The starting design is a helical minibinder of 72 residues, and the prediction cannot say with confidence how it sits on its target, a nucleotidyl transferase domain-containing protein from Nitrospinota. All structures and outcomes here are computed rather than measured, so real binding may differ.

Target sequence: MKAMILAAGYGERMRPLTNSIPKPLLPISDKPILYYTLQLLKKNGIFEVVINLHHLPDMIMDAFGDGSSFGMKIHYSYEKEILGTAGGIKAAEKILKDGTFLVINSDILVDIDINKVLEFHKQKRAVVTMVLRQDTAVDRYGAIEIDSDGRIRRFLGKPEYKGSLPLKKMMFTGIHIVEPEIFDEIPSKKYCGITEETYPKLMNKNTLMYGYEFNGYWIDIGTPERYENAKGEVAKIFNTY

Starting binder sequence: DKSFEILFKAVLVMKNMLLKAKGKLSKRSVDLFNEFKSLYDQWKAEKDPKEKERLKEEALEVEVKWMRSLRQ

Here is the predicted structure of the unmutated complex.
Amino acid sequence: MKAMILAAGYGERMRPLTNSIPKPLLPISDKPILYYTLQLLKKNGIFEVVINLHHLPDMIMDAFGDGSSFGMKIHYSYEKEILGTAGGIKAAEKILKDGTFLVINSDILVDIDINKVLEFHKQKRAVVTMVLRQDTAVDRYGAIEIDSDGRIRRFLGKPEYKGSLPLKKMMFTGIHIVEPEIFDEIPSKKYCGITEETYPKLMNKNTLMYGYEFNGYWIDIGTPERYENAKGEVAKIFNTY
Amino acid sequence: DKSFEILFKAVLVMKNMLLKAKGKLSKRSVDLFNEFKSLYDQWKAEKDPKEKERLKEEALEVEVKWMRSLRQ
């Protein structure tokens, strides 16, 4: 299985730190953030990745090269203009379209068994499986609502749910497993958000979309405070695998 | 200037990561990192704001050269 690492953001919430350093290269303990993402993927048997780039792309490419020094194969997808999450995935279609692939944000630290998520994805015959968690921040960033079978029924409060069973309100972790058929729903060379545009459209077509519940170690490096907190948790992530 | 301290840490951790992954760095990469570290140490000790800014600018130029040297 190949993976897409989403690294094209400006790191706006981390400014001024990110004015001279792209967020994926910020150090945590003795490694860049992106290193931990690559190690997670490698640990889970994923050795071929695409990384989209926009902000300070040469620094990331110079640090990781073609990935051979890390036992990986890294392709880069440079975005002259930011394409959004779906747009960035679409720009990597020729590399990713040959099978099921993983998508992961470059600004998270997580201890997860990706093979269990993939098994769930296959058992559900899902086109999309989103890794979801319970989090108090869900109301700030919009909710993804699943039924008791784990099927996604609402994105950001839409559509109106007509079922009698309660929906569970969950937060997206930035990790999803995706079938290449999604590429037919994403326009080329245009800004497009995956959860804002593509996934709601797929759900309206009755596409099989599921949430995998994950309550293990997860943090996004979204603020200077979260960045400092993550420094204390790195050893736990490696020691608990 | 906390941003520059973070940049120095980023360069240091990248250097150490690459050294472990590749076994060694080229003489040029080592020399450029040592020049960058020397300028950073001078910057950190410097109290005159004009000289401190000059040292930072010189260090940033060396950092760009160091990054390019990694493509070997």
């Amino acid at each position: 299985m190949k993976a897409m690492i989403l690294a094209a953001g400006y790191g706006e919430r981390m400014r001024p730190l990110t004015n001279s350093i792209p967020k994926p290269l910020l150090p945590i303990s003795d490694k860049p953030i992106l290193y931990y993402t690559l190690q997670l993927l490698k640990k889970n048997g994923i050795f071929e990745v695409v990384i989209n780039l926009h902000h300070l792309p040469d620094m990331i490419m110079d640090a990781f090269g073609d990935g051979s020094s890390f036992g990986m194969k890294i392709h880069y997808s440079y975005e002259k203009e930011i394409l959004g999450t779906a747009g960035g995935i679409k720009a990597a279609e020729k590399i990713l379209k040959d099978g099921t692939f993983l998508v992961i944000n470059s600004d998270i630290l997580v201890d997860i068994d990706i093979n269990k998520v993939l098994e769930f994805h296959k058992q559900k015959r899902a086109v999309v499986t989103m890794v979801l968690r319970q989090d108090t921040a869900v109301d700030r960033y919009g909710a993804i609502e699943i039924d008791s079978d784990g099927r996604i029924r609402r994105f950001l409060g839409k559509p109106e749910y007509k079922g009698s069973l309660p929906l569970k309100k969950m937060m997206f972790t930035g990790i999803h497993i995706v079938e290449p058929e999604i590429f037919d729903e994403i326009p080329s060379k245009k800004y497009c958000g995956i959860t804002e545009e593509t996934y709601p459209k797929l759900m309206n077509k009755n596409t099989l979309m599921y949430g995998y519940e994950f309550n293990g170690y997860w943090i996004d490096i979204g603020t200077p405070e979260r960045y400092e907190n993550a420094k204390g948790e790195v050893a736990k992530i490696f020691n608990t695998y | 200037d906390k941003s520059f301290e973070i940049l120095f840490k980023a360069v240091l951790v990248m250097k150490n990561m690459l050294l472990k992954a590749k076994g060694k760095l080229s003489k040029r990469s080592v020399d450029l990192f040592n020049e960058f570290k020397s300028l950073y140490d001078q910057w950190k000790a410097e109290k005159d704001p004009k000289e401190k800014e000059r040292l930072k600018e010189e260090a940033l130029e060396v950092e760009v050269k160091w990054m390019r040297s990694l493509r070997q």

What does isoleucine in place of Met14, in the binder's first helix, do to this design? It is expected to reduce affinity. A flexible side chain becomes a stiffer, branched one, but neither version is placed reliably on the target, so contacts offer no explanation. The starting sequence remains the working design, the best so far and the basis for the next round.

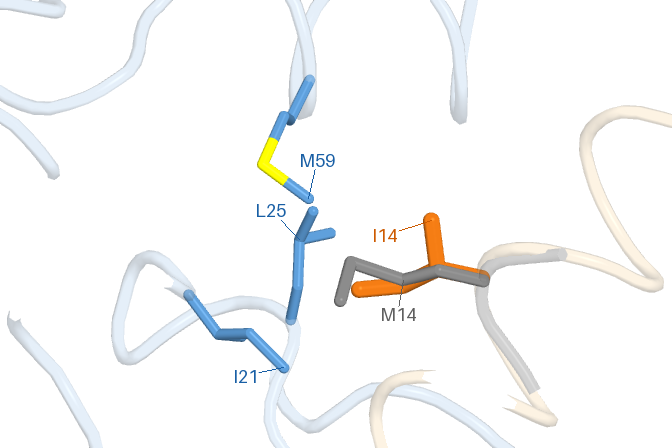
Isoleucine (orange) in place of binder Met14 (gray), with target Ile21, Leu25 and Met59 in blue. Throughout, dashed lines are the polar contacts of just the one model drawn; the text counts only contacts that most of the models share.

How does the binder fare with phenylalanine in place of Lys9 and methionine in place of Leu18? Predicted affinity falls, and both changes are dropped. The first helix trades a positive charge for a ring and a branched chain for a linear one. With the binding position still uncertain, the loss cannot be traced to either change.

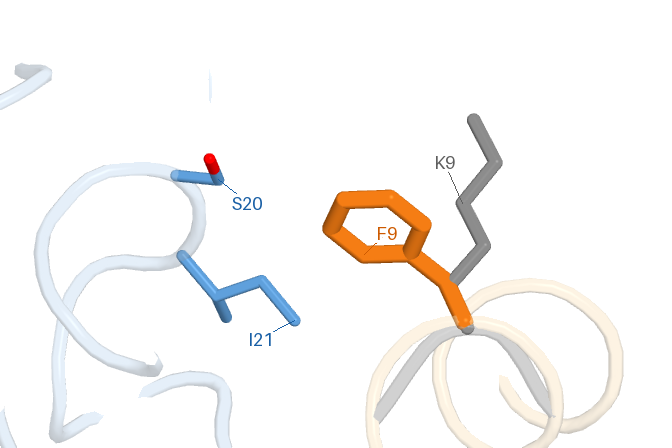
Phenylalanine in place of binder Lys9, with target Ser20 and Ile21.

What follows from phenylalanine in place of Met67, in the binder's third helix? This is expected to enhance affinity greatly. The binder now takes a well-defined position, with the new ring against target Leu25 and Met59. A broad, rigid ring probably anchors it on this hydrophobic patch better than flexible methionine can. Phe67 joins the working design.

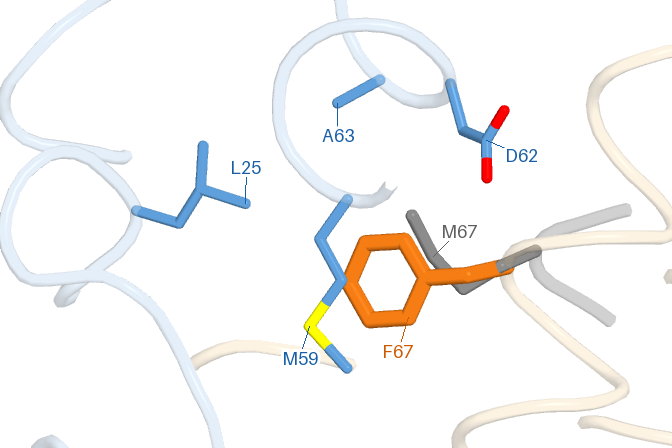
Phenylalanine in place of binder Met67, with target Leu25, Met59, Asp62 and Ala63.

What if the binder has isoleucine in place of Val13 and phenylalanine in place of Glu63? The pair is expected to reduce affinity sharply and is not kept. Ile13 retains valine's contacts with target Pro27, Asp30 and Lys31, and Phe63 rests on target Met59, which glutamate only grazes. However, binder Met14 loses target Leu25, and binder Met17 loses target Lys31 and Tyr35. New contacts form with target Ile21 and Asp58, suggesting that the added bulk shifts the binder, though neither change can be singled out.

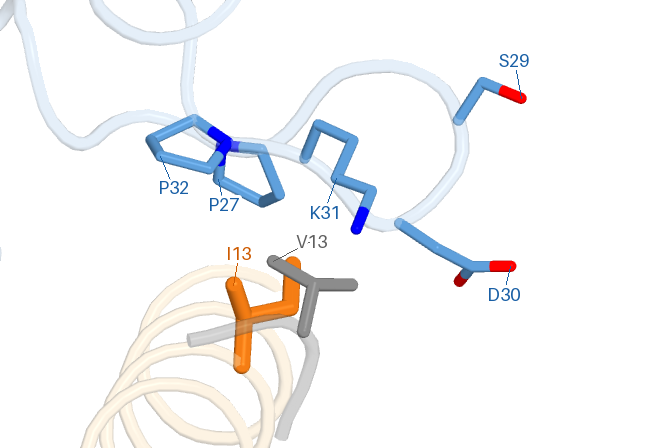
Isoleucine in place of binder Val13, with target Pro27, Asp30 and Lys31.

What comes of glutamate in place of Ala21 and phenylalanine in place of Leu70 in the binder? Expected affinity drops steeply, so the working design stands. Binder Ala21 ordinarily lies against target Ser69 and Phe70, and binder Leu70 against target Asp62, but the variant has no dependable placement. Either larger side chain could be crowding its site.

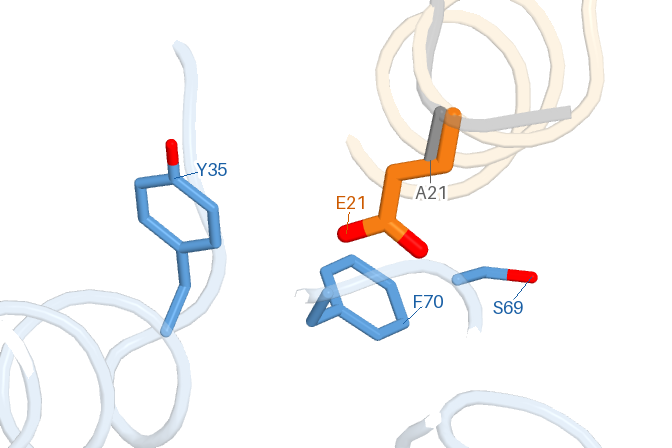
Glutamate in place of binder Ala21, with target Tyr35, Ser69 and Phe70.

How does the binder respond to alanine in place of Ser3 and leucine in place of Val13? A large loss of affinity is predicted, and neither change stays. Before this round, Ser3 touches target Leu17 and Val13 fits against the target loop at Pro27, Asp30 and Lys31. With the changes, the binder's position becomes uncertain. Leucine may be too long for that loop, although the missing serine hydroxyl could also matter.

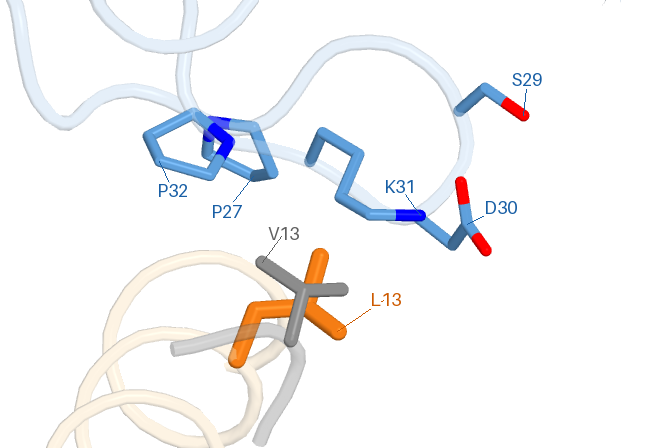
Leucine in place of binder Val13, with target Pro27, Asp30 and Lys31.

What is the effect of asparagine in place of the binder's Ala21? It is expected to reduce affinity. Asparagine keeps the contact with target Phe70 and makes a hydrogen bond to the backbone of target Ser69, where alanine simply nestles. That bond may not repay the cost of taking a larger, polar group out of water beside an aromatic ring. Ala21 stays.

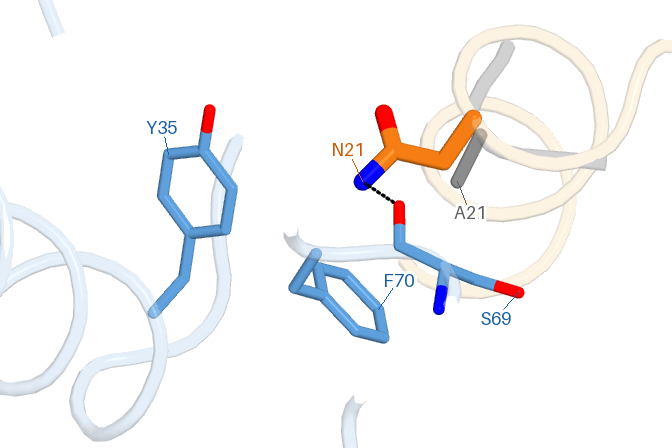
Asparagine in place of binder Ala21, with target Tyr35, Ser69 and Phe70.

Where do histidine in place of Val13 and asparagine in place of Met14 leave the binder? Its predicted affinity is far lower, and the pair is set aside. The original residues cover the target's Pro27 loop, Leu25 and Ala63, whereas the variant cannot be placed with confidence. Polar groups plausibly suit this largely nonpolar surface poorly, but their separate effects are unknown.

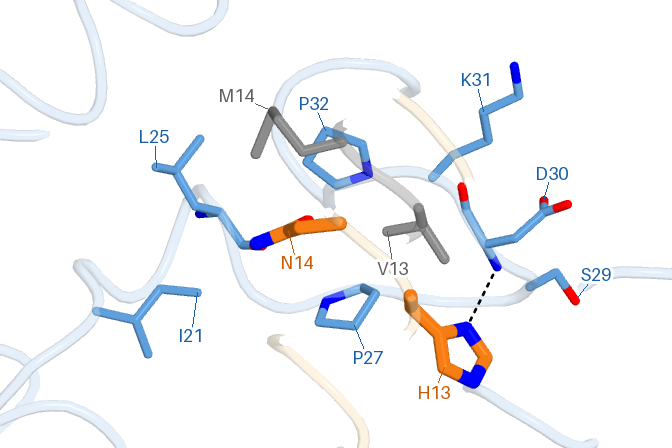
Histidine and asparagine in place of binder Val13 and Met14, with target Leu25, Pro27, Lys31 and Pro32.

What happens with tryptophan in place of the binder's Met17? The change is expected to reduce affinity greatly, so methionine remains. Both side chains reach target Lys31, Pro32, Tyr35, Phe64 and Phe70. Farther along the helix, though, binder Ile6 loses target Pro27 and Tyr227, and binder Lys9 also loses Pro27. The bulky double ring seems to occupy the pocket at the price of levering the helix away.

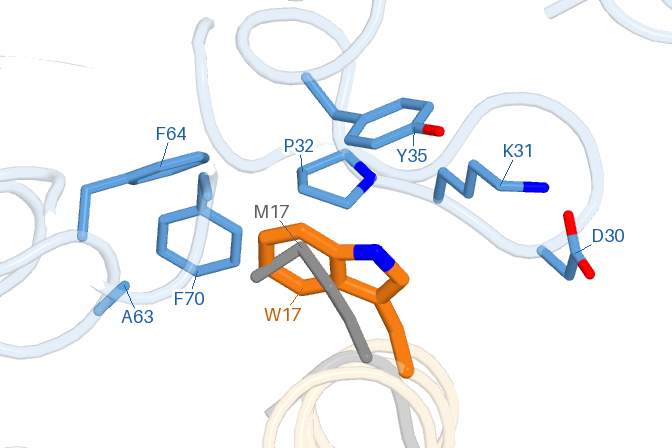
Tryptophan in place of binder Met17, with target Lys31, Pro32, Tyr35, Phe64 and Phe70.

What does isoleucine in place of Met14 do in the current working design? Here it is expected to enhance affinity, and it is carried forward. The side chain keeps target Leu25 and exchanges target Ala63 for Pro32, while binder Lys22 gains target Ser69. The same change is unfavorable in the first round, so its compact shape presumably helps only once binder Phe67 has settled the interface.

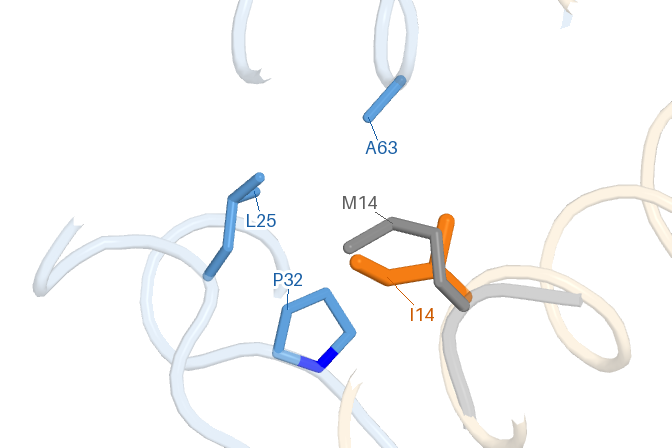
Isoleucine in place of binder Met14, with target Leu25, Pro32 and Ala63.

How does isoleucine in place of the binder's Leu7 compare? Predicted affinity rises, and Ile7 enters the working design. Leucine lies against target Ser20 and Ile21, whereas isoleucine meets target Leu17. The two are equal in size, so the gain probably comes from branching that points the side chain toward a better hydrophobic partner.

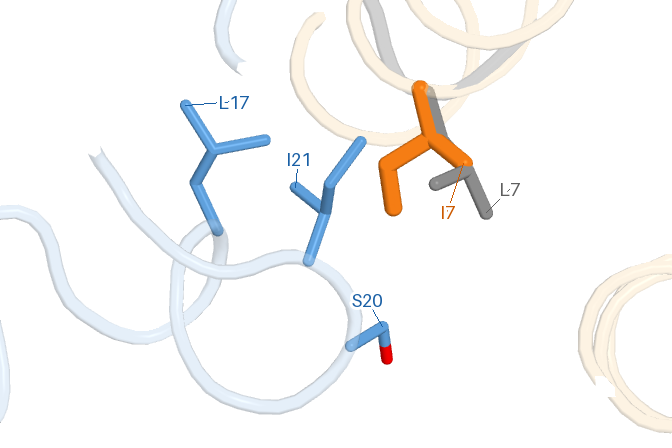
Isoleucine in place of binder Leu7, with target Leu17, Ser20 and Ile21.

What about phenylalanine in place of the binder's Met17? This is expected to reduce affinity and is not adopted. The ring keeps methionine's partners, binder Ile7 gains target Ser20 and Ile21, and binder Leu18 gains target Ala63. Yet binder Ile6 and Lys9 lose the same contacts as they do with tryptophan. The pocket appears to need a flexible chain if the rest of the helix is to stay seated.

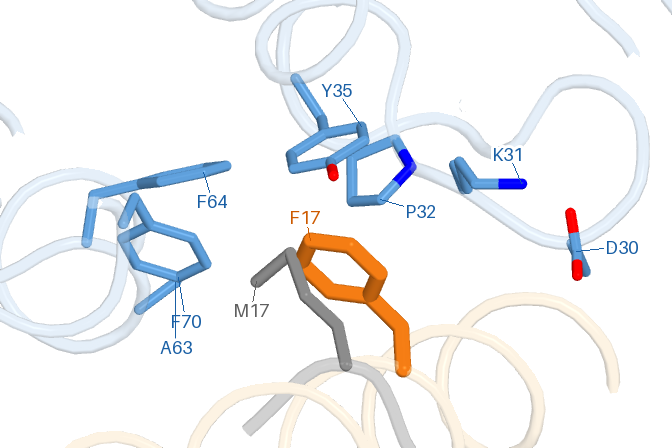
Phenylalanine in place of binder Met17, with target Lys31, Pro32, Tyr35, Phe64 and Phe70.

What results from tyrosine in place of the binder's Glu63? Expected affinity is about the same, so the working design keeps glutamate. That residue only brushes target Ser20, Ile21 and Met59, while tyrosine leans on Met59 and forms a hydrogen bond to the Ser20 backbone. The contacts do not explain why this closer fit brings no clear gain.

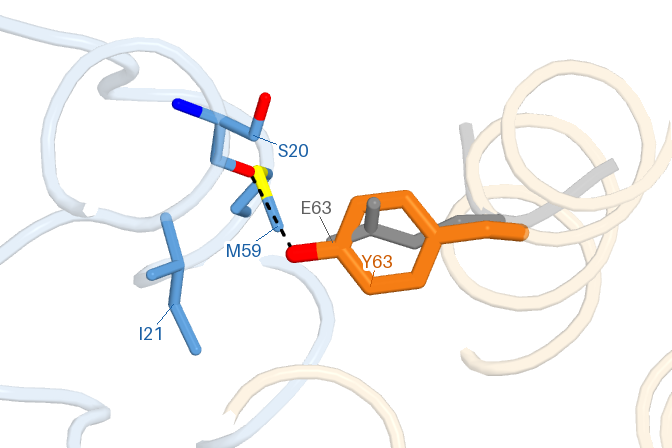
Tyrosine in place of binder Glu63, with target Ser20, Ile21 and Met59.

How does the binder do with asparagine in place of Lys2? Predicted affinity hardly moves, and lysine stays. Its salt bridge to target Glu228 disappears, and asparagine finds no lasting partner. Either an exposed salt bridge is worth little here, or new packing by binder Leu60 on target Ser20 and binder Glu63 on target Met59 compensates.

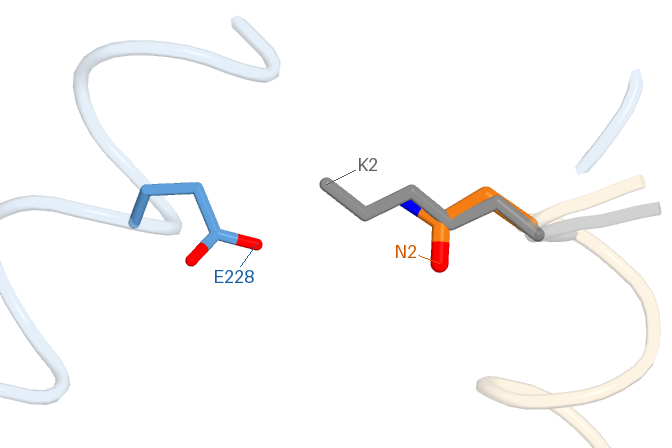
Asparagine in place of binder Lys2, with target Glu228.

What do aspartate in place of Ser3 and methionine in place of Glu63 do to the binder? Together they are expected to enhance affinity, and both are kept. Asp3 preserves serine's contact with target Leu17 and adds a hydrogen bond to its backbone. Met63, much like glutamate, only skims target Ser20 and Met59. The new bond may help, as may removing a charge near nonpolar surface, but this round does not separate them.

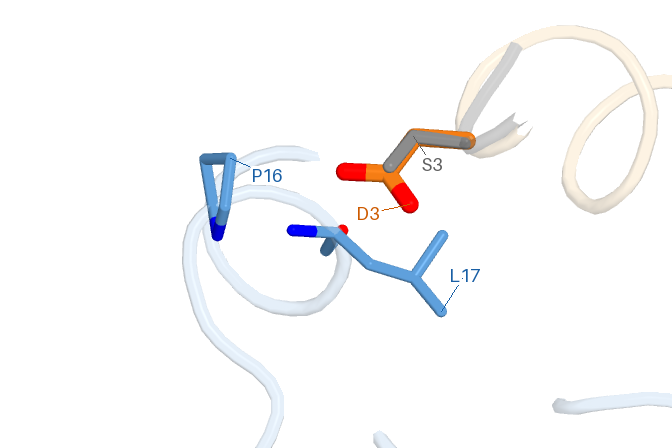
Aspartate in place of binder Ser3, with target Pro16 and Leu17.

What happens when the binder carries tryptophan in place of Ile6 and glutamine in place of Val13? Affinity is expected to fall a long way, and the pair is discarded. Trp6 keeps target Leu17 and Tyr227, gives up Pro27, and reaches the target's Met14, Pro224 and Glu228, with a hydrogen bond to Glu228. Gln13 leaves the Pro27 loop to make a hydrogen bond with target Lys231. Meanwhile binder Ile14 loses target Pro32 and binder Ala21 loses target Phe70, which suggests that the helix is drawn off its hydrophobic seat.

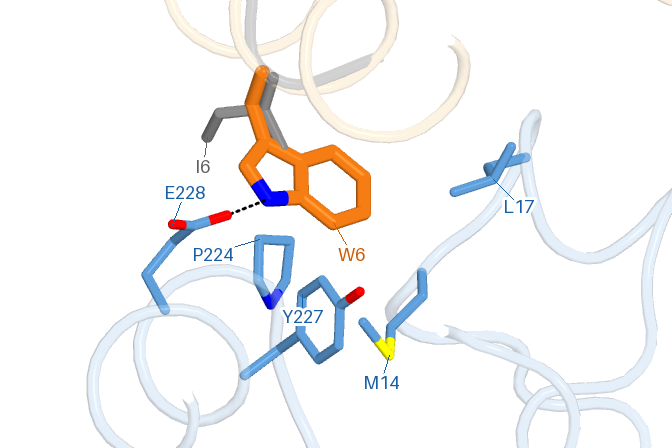
Tryptophan in place of binder Ile6, with target Met14, Leu17, Pro224, Tyr227 and Glu228.

The best design overall differs from the start by Asp3, Ile7, Ile14, Met63 and Phe67. It has a confidently modelled interface and is expected to bind far more tightly than the starting design.

Final binder sequence: DKDFEIIFKAVLVIKNMLLKAKGKLSKRSVDLFNEFKSLYDQWKAEKDPKEKERLKEEALEVMVKWFRSLRQ

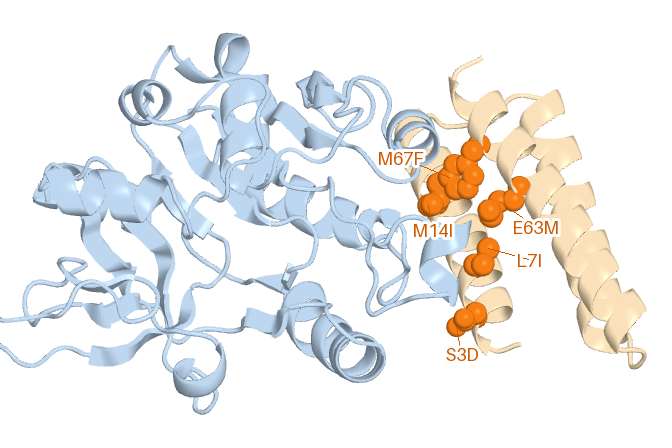
The final complex, with the target in pale blue, the binder in pale orange and side chains that differ from the start as orange spheres.

Against this target, the predictions favor a closely fitted, mostly hydrophobic face on the binder's first helix. Its Ile6 and Ile7 cover target Leu17, its Ile6, Lys9, Ala10 and Val13 surround target Pro27, and its Ile14 spans target Leu25 and Pro32. Flexible Met17 suits the pocket lined by target Tyr35, Phe64 and Phe70, with the binder's small Ala21 alongside. On the third helix, an aromatic ring at position 67 against target Leu25 and Met59 gives the largest predicted gain.

Polar contacts flank this core: binder Asp3 bonds to the backbone of target Leu17, and binder Arg71 forms a salt bridge with target Asp62. Binder positions 2 and 63 appear more tolerant of substitution. The predictions disfavor aromatic rings at binder position 17 and larger polar residues at 21. They also favor keeping valine at 13, since every variant that replaces it fares much worse, although always alongside another change. Above all, they disfavor added bulk that makes new contacts in one place while costing the first helix its contacts elsewhere.